# Mutating a nanobody against a Roadblock/LC7 protein

A glutamate sits near the end of a helix in our target, a bacterial Roadblock/LC7 domain-containing protein, within reach of two nanobody loops at once. Around it lies a largely helical surface of aromatic, aliphatic and charged side chains. Every structure and effect on binding described here is computed, not measured.

Target: MTFLVFLAYYFIMPFEKLLKDLVEKIDAKGAILLDWEGESVVHYGTIDEYDLKVLGAYQVIILNHFKNVRNRDNIKYFQMKFSDSVIQFLPINNDYYVFLFFQNKESAPRAFHNLQQVVDVFAREIA

Starting nanobody: QVQLVESGGGLVQPGRSLRLSCAASGYLAEYRGKAWYRQAPGKQRELVASIKLIGKTNYADSVKGRFTISRDNGKNTVYLQMNSLKPEDTAVYYCNVVDEDYWGQGTQVTVSS

This is the structural model for those sequences.
């Protein structure tokens, strides 16, 4: 078993399972852990993988634009509501972000609560 | 809400080994970092070892090379393997969720002739 395969089993799979538990708990369509460049570290969901990754990357671009305008201000989170869906995007720290996509708009407060707890886990465990 | 139950303590002679277990339950409990602390009579509780989700470990200097913290594949149970035990290791050992106020009831370890 190669070193890279060992790292995936030992380090990355628990984070993927954490996203799976989140997505299933709130009946979301997808969640993704992104690095500071907007690249996917892990993801989970029923939404098309390419669509999820593109949506996530755009959120990082939007965030970086606001950081440039506000100059070193830290955005705590943002949410966008669309006709049939909601996204929630939370920074973990300066290096990682979590993006959550779901369609039941009435679930937004419960989704945010669960997403915050997942972000707390990532913040403690990644550093 | 996380619950932690320690087990595996006992009376042993110096130089022997014990293995402590910490069974965790509750929402996201398997994903939270765990630590072992110990408290001897009249002393403050001190960190012994900790383990993060990704397997990163830290140890107190007094136990390095003798104690090993680990977790099972299910990640609901964290272990402390204590080798080459000394009388100075006598304490109540507590399992804790790192940086949180979730504690078990503790398990007594006594190292004595």
């Amino acid at each position: 078993m190669t070193f890279l395969v060992f790292l995936a089993y030992y380090f990355i799979m628990p984070f993927e399972k954490l996203l799976k538990d989140l997505v299933e708990k709130i009946d979301a369509k997808g969640a993704i852990l992104l690095d500071w460049e907007g690249e996917s570290v892990v993801h989970y969901g029923t939404i098309d993988e390419y669509d999820l990754k593109v949506l996530g990357a755009y959120q990082v671009i939007i965030l970086n634009h606001f950081k440039n305008v506000r100059n070193r201000d830290n955005i705590k989170y943002f949410q966008m509501k669309f006709s049939d869906s909601v996204i929630q995007f939370l920074p973990i720290n300066n290096d990682y972000y979590v993006f959550l996509f779901f369609q039941n708009k009435e679930s937004a407060p419960r989704a945010f609560h669960n997403l915050q707890q997942v972000v707390d886990v990532f913040a403690r465990e990644i550093a | 809400q996380v619950q932690l139950v320690e087990s595996g303590g006992g009376l042993v002679q110096p130089g022997r080994s014990l293995r402590l277990s910490c069974a965790a339950s509750g929402y996201l409990a398997e994903y939270r970092g765990k630590a072992w602390y110990r408290q001897a009579p009249g002393k403050q509780r001190e960190l012994v070892a900790s383990i993060k989700l990704i397997g990163k470990t830290n140890y107190a200097d007094s136990v390095k090379g003798r104690f090993t913290i680990s977790r099972d594949n299910g990640k609901n149970t964290v272990y402390l393997q204590m080798n080459s035990l000394k009388p100075e290791d006598t304490a109540v050992y507590y399992c804790n969720v790192v940086d949180e106020d979730y504690w078990g009831q503790g398990t007594q370890v006594t190292v004595s002739s």

Numbering runs sequentially along each chain, without an antibody scheme. All mutations are in the binder, and each variant is built on the template, the best design so far.

## L53F

Leu53 in CDR2 rests against the target's Pro14, Phe15 and Glu125, and its backbone hydrogen-bonds to that glutamate. With L53F in place, predicted binding is weaker than the template's. No reliable pose emerges, but the ring may be too bulky here.

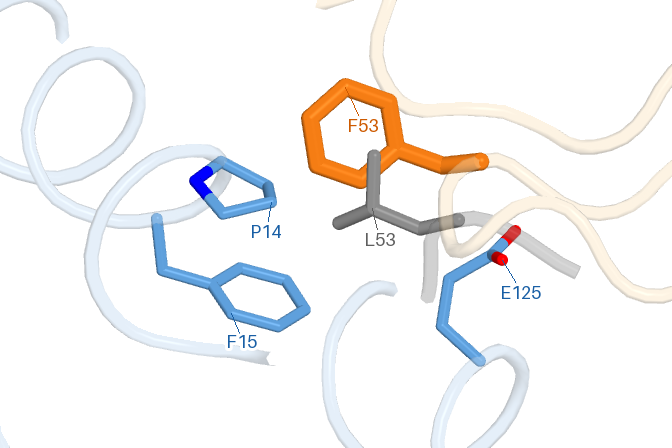
L53F beside Pro14, Phe15 and Glu125, with the old side chain gray, the new one orange and target residues blue. Only one of the repeated predictions is pictured each time, with dashes for its possible hydrogen bonds; a bond that most other predictions lack is treated as absent in the text.

## E30D

Glu30 in CDR1 forms a salt bridge with target Lys17, close to the like-charged Asp21. After E30D, the nanobody is expected to bind more loosely. Its placement is uncertain, though the shorter aspartate may struggle to reach the lysine.

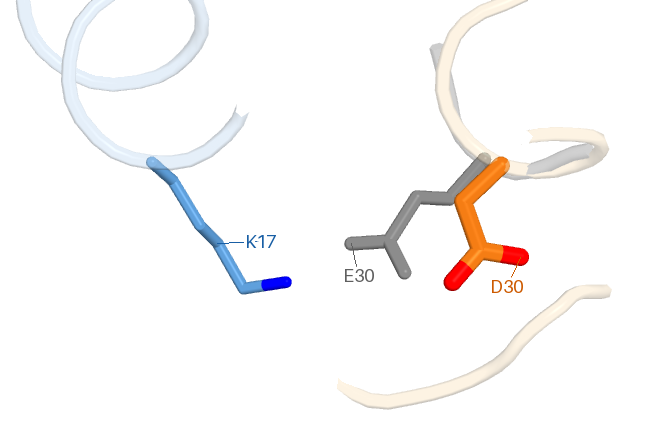
E30D beside target Lys17.

## R32D

Arg32 in CDR1 only grazes the target's Gln117, Val121 and Glu125. The R32D complex is modelled as far weaker than the template's, with no dependable geometry. Reversing the charge plausibly sets up repulsion with Glu125.

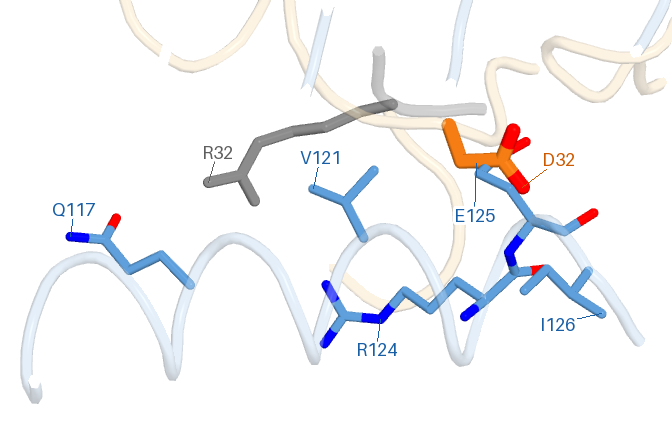
R32D laid onto the template's pose, near target Gln117, Val121, Arg124 and Glu125.

## K52L

Lys52 in CDR2 lies against target Glu125 and hydrogen-bonds to the backbone of Arg124 and Ala127. Predicted affinity declines with K52L. The new contacts are unresolved, but leucine's side chain cannot donate those bonds, which probably contributes.

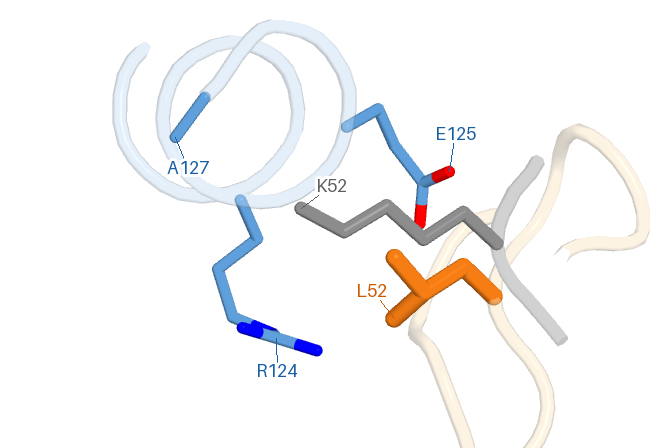
K52L beside target Arg124, Glu125 and Ala127.

## Y31N

Tyr31 in CDR1 nestles against the target's Lys17, Leu18 and Asp21, hydrogen-bonding to both charged residues. With Y31N, computed binding is far worse than the template's, and the pose is unclear. Asparagine is polar but probably too small to replace the ring.

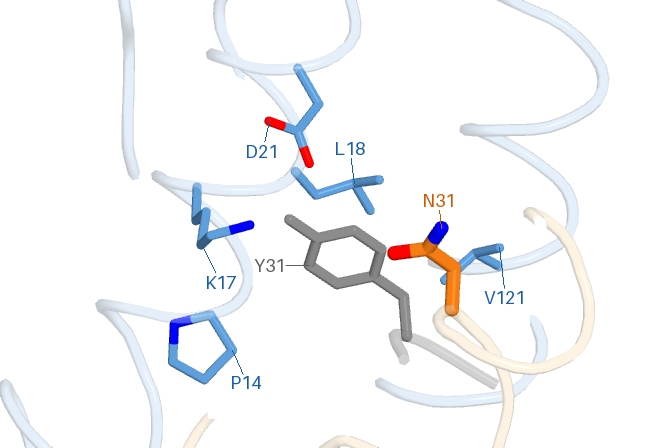
Y31N laid onto the template's pose, near target Lys17, Leu18 and Asp21.

## Y31V

Valine offers a hydrophobic substitute for the same tyrosine beside target Leu18. After Y31V, the nanobody is predicted to bind much more loosely and cannot be placed reliably. A short nonpolar side chain seems to supply neither the reach nor the hydrogen bonds.

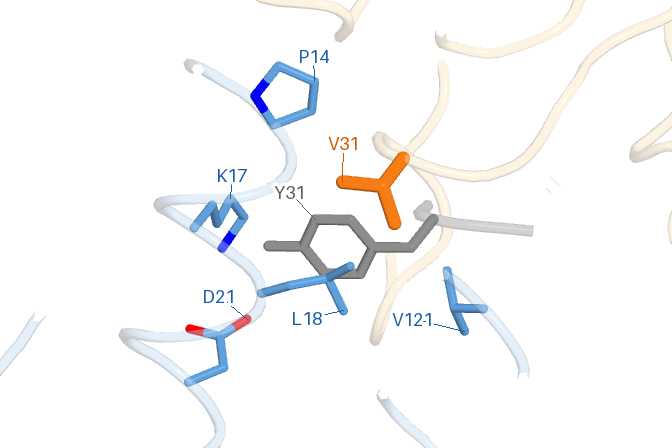
Y31V beside target Lys17, Leu18 and Asp21.

## G33N

Gly33 in CDR1 hydrogen-bonds through its backbone to target Glu125. The G33N complex is computed to be less tight than the template's. Its structure is uncertain, but an added side chain could crowd the glutamate or reshape the loop.

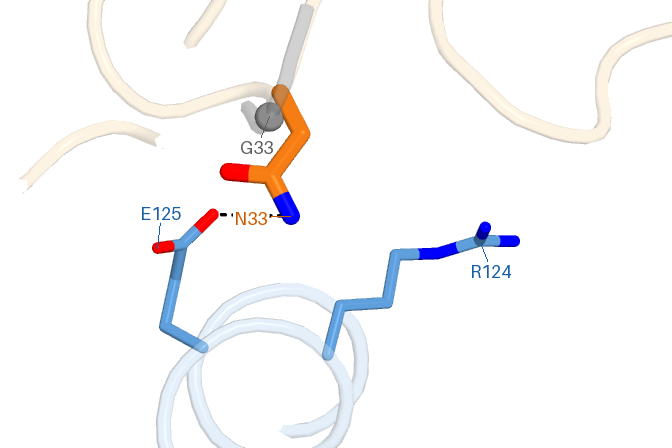
G33N beside target Arg124 and Glu125.

## L28E

Leu28 in CDR1 covers Gln117, Val118 and Val121 on a target helix. Predicted affinity falls sharply with L28E, and no trustworthy pose remains. Pressing a charge against valines probably strips away its water with little in return.

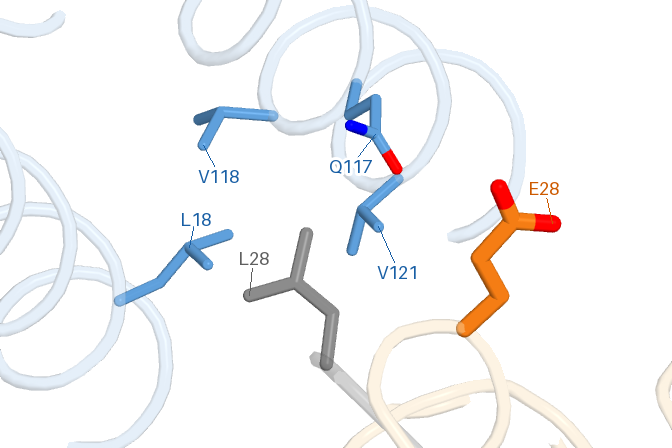
L28E laid onto the template's pose, near target Leu18, Gln117, Val118 and Val121.

## I54M

Ile54 in CDR2 leans on the target's Phe11 and Phe15. With I54M in place, modelled binding is about the same, and the template stays. Methionine contacts target Tyr10, Phe11 and Pro14, apparently trading one hydrophobic fit for another.

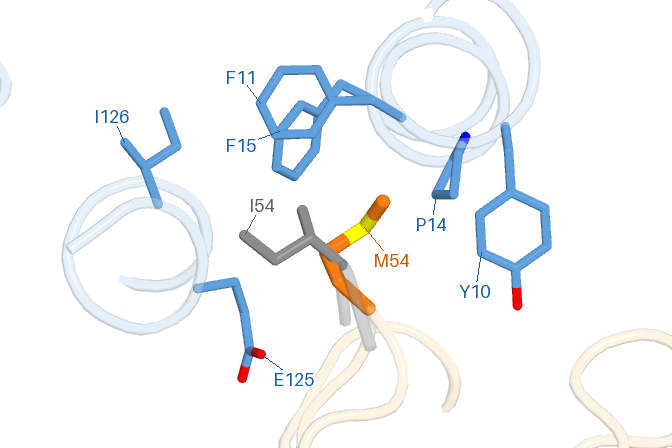
I54M beside target Tyr10, Phe11, Pro14 and Phe15.

## I54T

Threonine is branched like the isoleucine facing target Phe11 and Phe15, but smaller and more polar. After I54T, the nanobody is expected to bind more tightly, and this variant becomes the template. Thr54 merely brushes target Tyr10 and Glu125, so the contacts do not explain the gain.

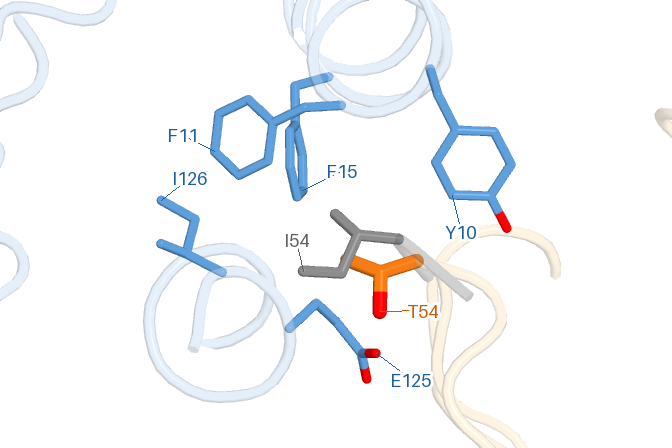
I54T beside target Tyr10, Phe11, Phe15 and Glu125.

## T54N and D99N

Thr54 lightly touches target Tyr10 and Glu125, while Asp99 in CDR3 skims target Arg124. With both changed to asparagine, the predicted complex is far weaker than the template's and poorly defined. Losing a negative charge near the arginine may hurt, as may losing threonine's shape, but the effects cannot be separated.

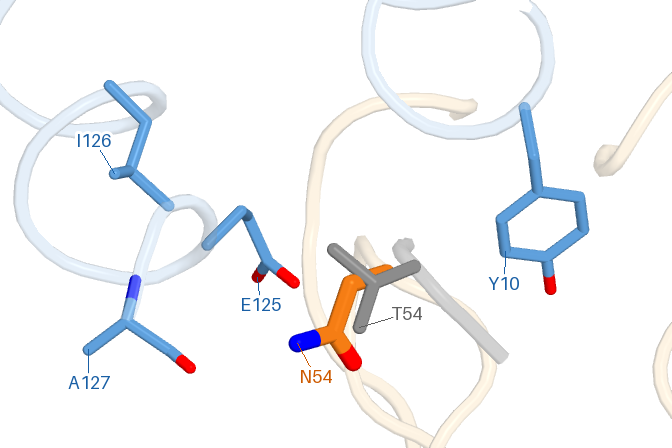
T54N laid onto the template's pose, near target Tyr10, Glu125, Ile126 and Ala127.

## L28S

Serine puts a small, neutral side chain where Leu28 meets target Gln117, Val118 and Val121. Computed affinity drops steeply with L28S, leaving no credible pose. Since glutamate also fares badly, lost hydrophobic packing is the likely common cause.

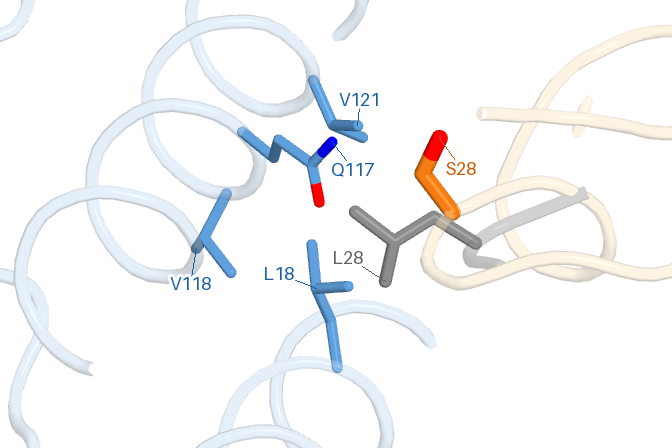
L28S beside target Leu18, Gln117, Val118 and Val121.

## Y27D and G33P

Tyr27 in CDR1 lies along target Lys25, Asn114 and Gln117, hydrogen-bonding to Asn114, while Gly33's backbone bonds to target Glu125. With Y27D and G33P in place, predicted binding is far worse than the template's, and the arrangement is unresolved. Aspartate gives up the aromatic surface and proline lacks a backbone NH, so either could be responsible.

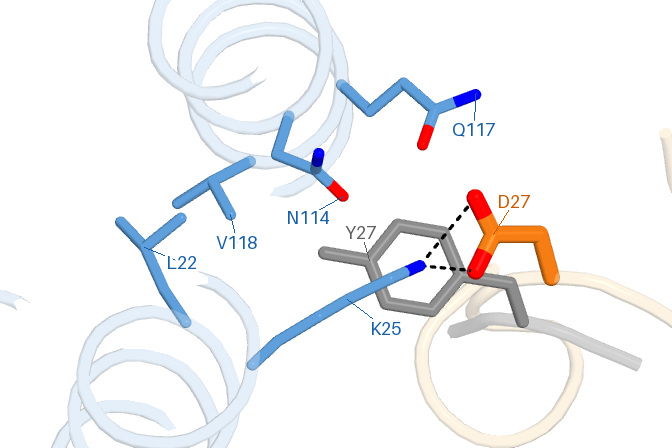
Y27D beside target Lys25, Asn114 and Gln117.

## L53V and G55M

In CDR2, Leu53 sits against target Pro14, Phe15 and Glu125, while Gly55 hardly reaches target Tyr10. After L53V and G55M, the nanobody is predicted to bind more tightly, and both mutations join the template.

Val53 keeps leucine's partners, including the backbone bond to Glu125, and Met55 settles against Tyr10. Elsewhere, Leu28 loses its packing against target Val121. Methionine's contact with the aromatic ring could explain the gain, but neither mutation is tested alone.

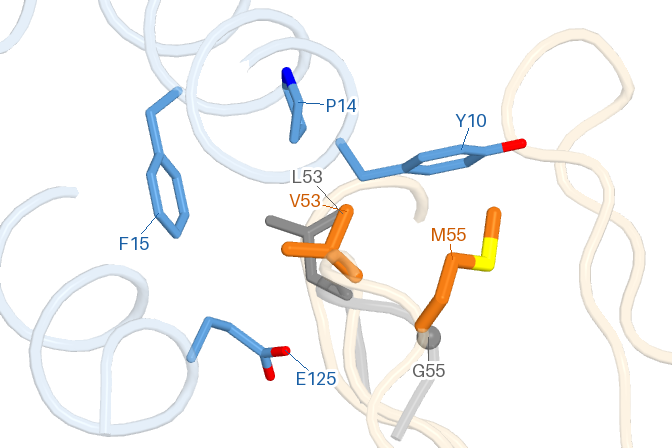
L53V and G55M beside target Tyr10, Pro14, Phe15 and Glu125.

## Y31L

Leucine brings more bulk than valine to Tyr31's place against target Lys17, Leu18 and Asp21. The Y31L complex is modelled as much weaker than the template's, with no settled pose. Hydrophobic bulk apparently cannot replace a flat ring tipped with a hydroxyl.

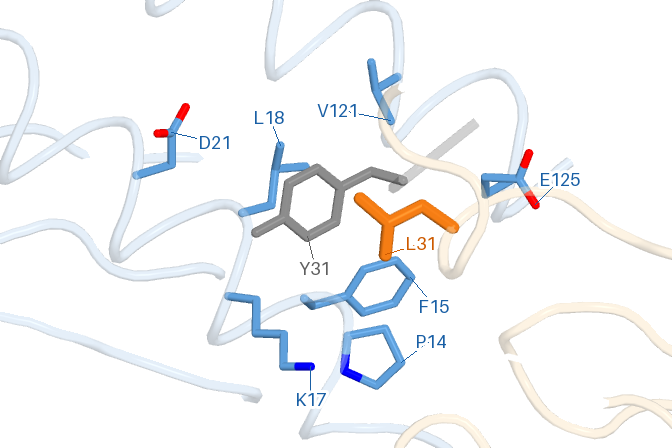
Y31L beside target Lys17, Leu18 and Asp21.

## Y27L and T54I

Tyr27 contacts target Lys25 and Gln117 and hydrogen-bonds to Asn114, while Thr54 now rests on target Phe15. Predicted affinity declines with Y27L and T54I.

Leu27 finds no stable partner. Ile54 again meets target Phe11 and Phe15, Leu28 regains target Val121, and Arg32 leans on target Arg124. The lost tyrosine contacts may outweigh these additions, but the variant also undoes the favorable I54T, so both mutations could contribute.

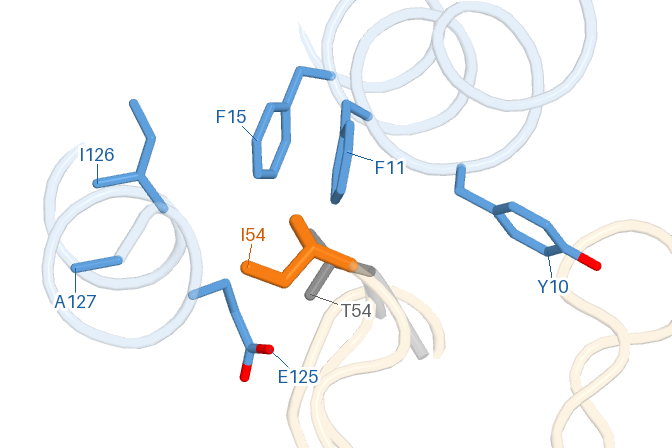
T54I beside target Tyr10, Phe11, Phe15 and Glu125.

## Y31K

Tyr31 hydrogen-bonds to target Lys17 and Asp21, and lysine brings a positive charge to that pair. With Y31K in place, computed binding is far worse than the template's, and the contacts are uncertain. Any attraction to Asp21 seems unable to make up for the missing ring and hydroxyl.

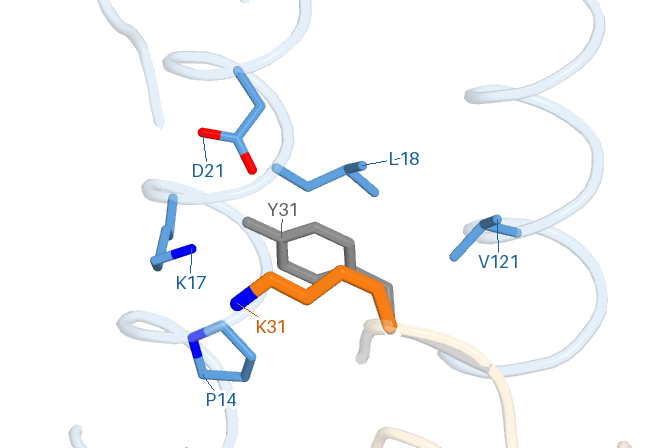
Y31K laid onto the template's pose, near target Lys17, Leu18 and Asp21.

## A29Y

Ala29 in CDR1 has no lasting contact with the target. After A29Y, the nanobody is expected to bind more tightly, and the mutation is kept.

Tyr29 has no consistent target partner either. Arg32 gains packing against target Arg124, while Tyr27 loses its bond to target Asn114 and its packing against Gln117. The loop may be shifting, but the contacts offer no clear explanation.

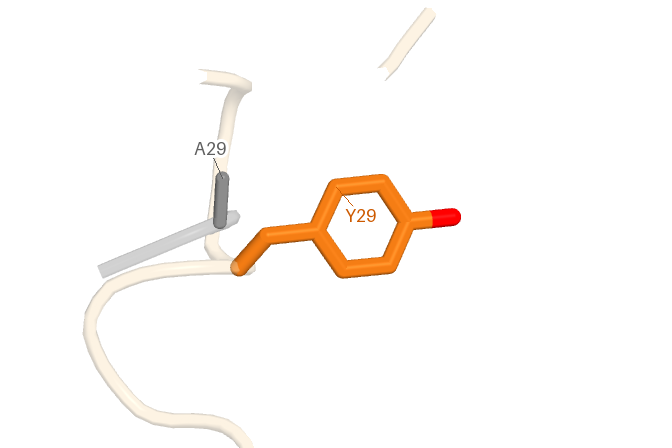
A29Y, with no target residue close enough to be drawn.

## A29Y, L53V, I54T and G55M together

The best design carries these four mutations and is predicted to bind far better than the starting nanobody. Confidence in its modelled interface is moderate. That interface also includes a hydrogen bond from Lys56 to the backbone of target Ala127 and a salt bridge from Asp99 to target Arg124.

Final nanobody: QVQLVESGGGLVQPGRSLRLSCAASGYLYEYRGKAWYRQAPGKQRELVASIKVTMKTNYADSVKGRFTISRDNGKNTVYLQMNSLKPEDTAVYYCNVVDEDYWGQGTQVTVSS

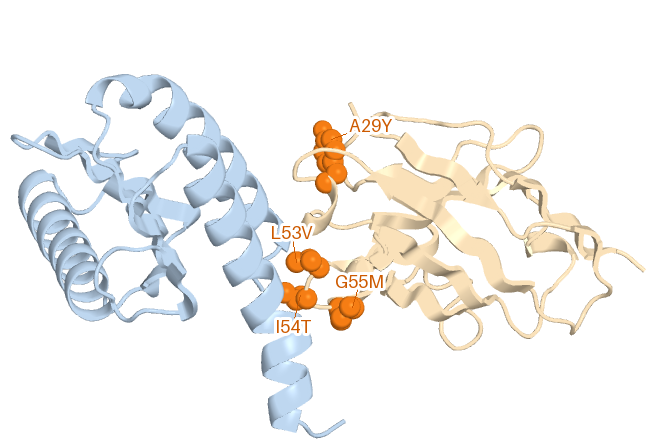
The final complex, with the target pale blue, the binder pale orange and side chains that differ from the start as orange spheres.

## What this target wants from a binder

The predictions favor an interface carried by CDR1 and CDR2. The clearest preferences are tyrosine at binder position 31, facing target Lys17, Leu18 and Asp21, and a hydrophobic leucine at 28. They also favor glutamate at 30 to reach target Lys17, positive side chains at 32 and 52, and glycine at 33, whose backbone joins that of residue 53 in holding target Glu125.

Against the target's aromatic patch of Tyr10, Phe11 and Phe15, the best modelled combination is a compact aliphatic residue at 53, threonine at 54 and methionine at 55. Tyrosine at 29 appears to help indirectly. Keeping the binder's Tyr27 and Asp99 looks prudent, though that evidence comes only from paired mutations.

The predictions argue against replacing Tyr31, putting a polar residue at 28, shortening the acid at 30, making 32 acidic, swapping the lysine at 52 for a nonpolar residue, or adding bulk at 33 or 53.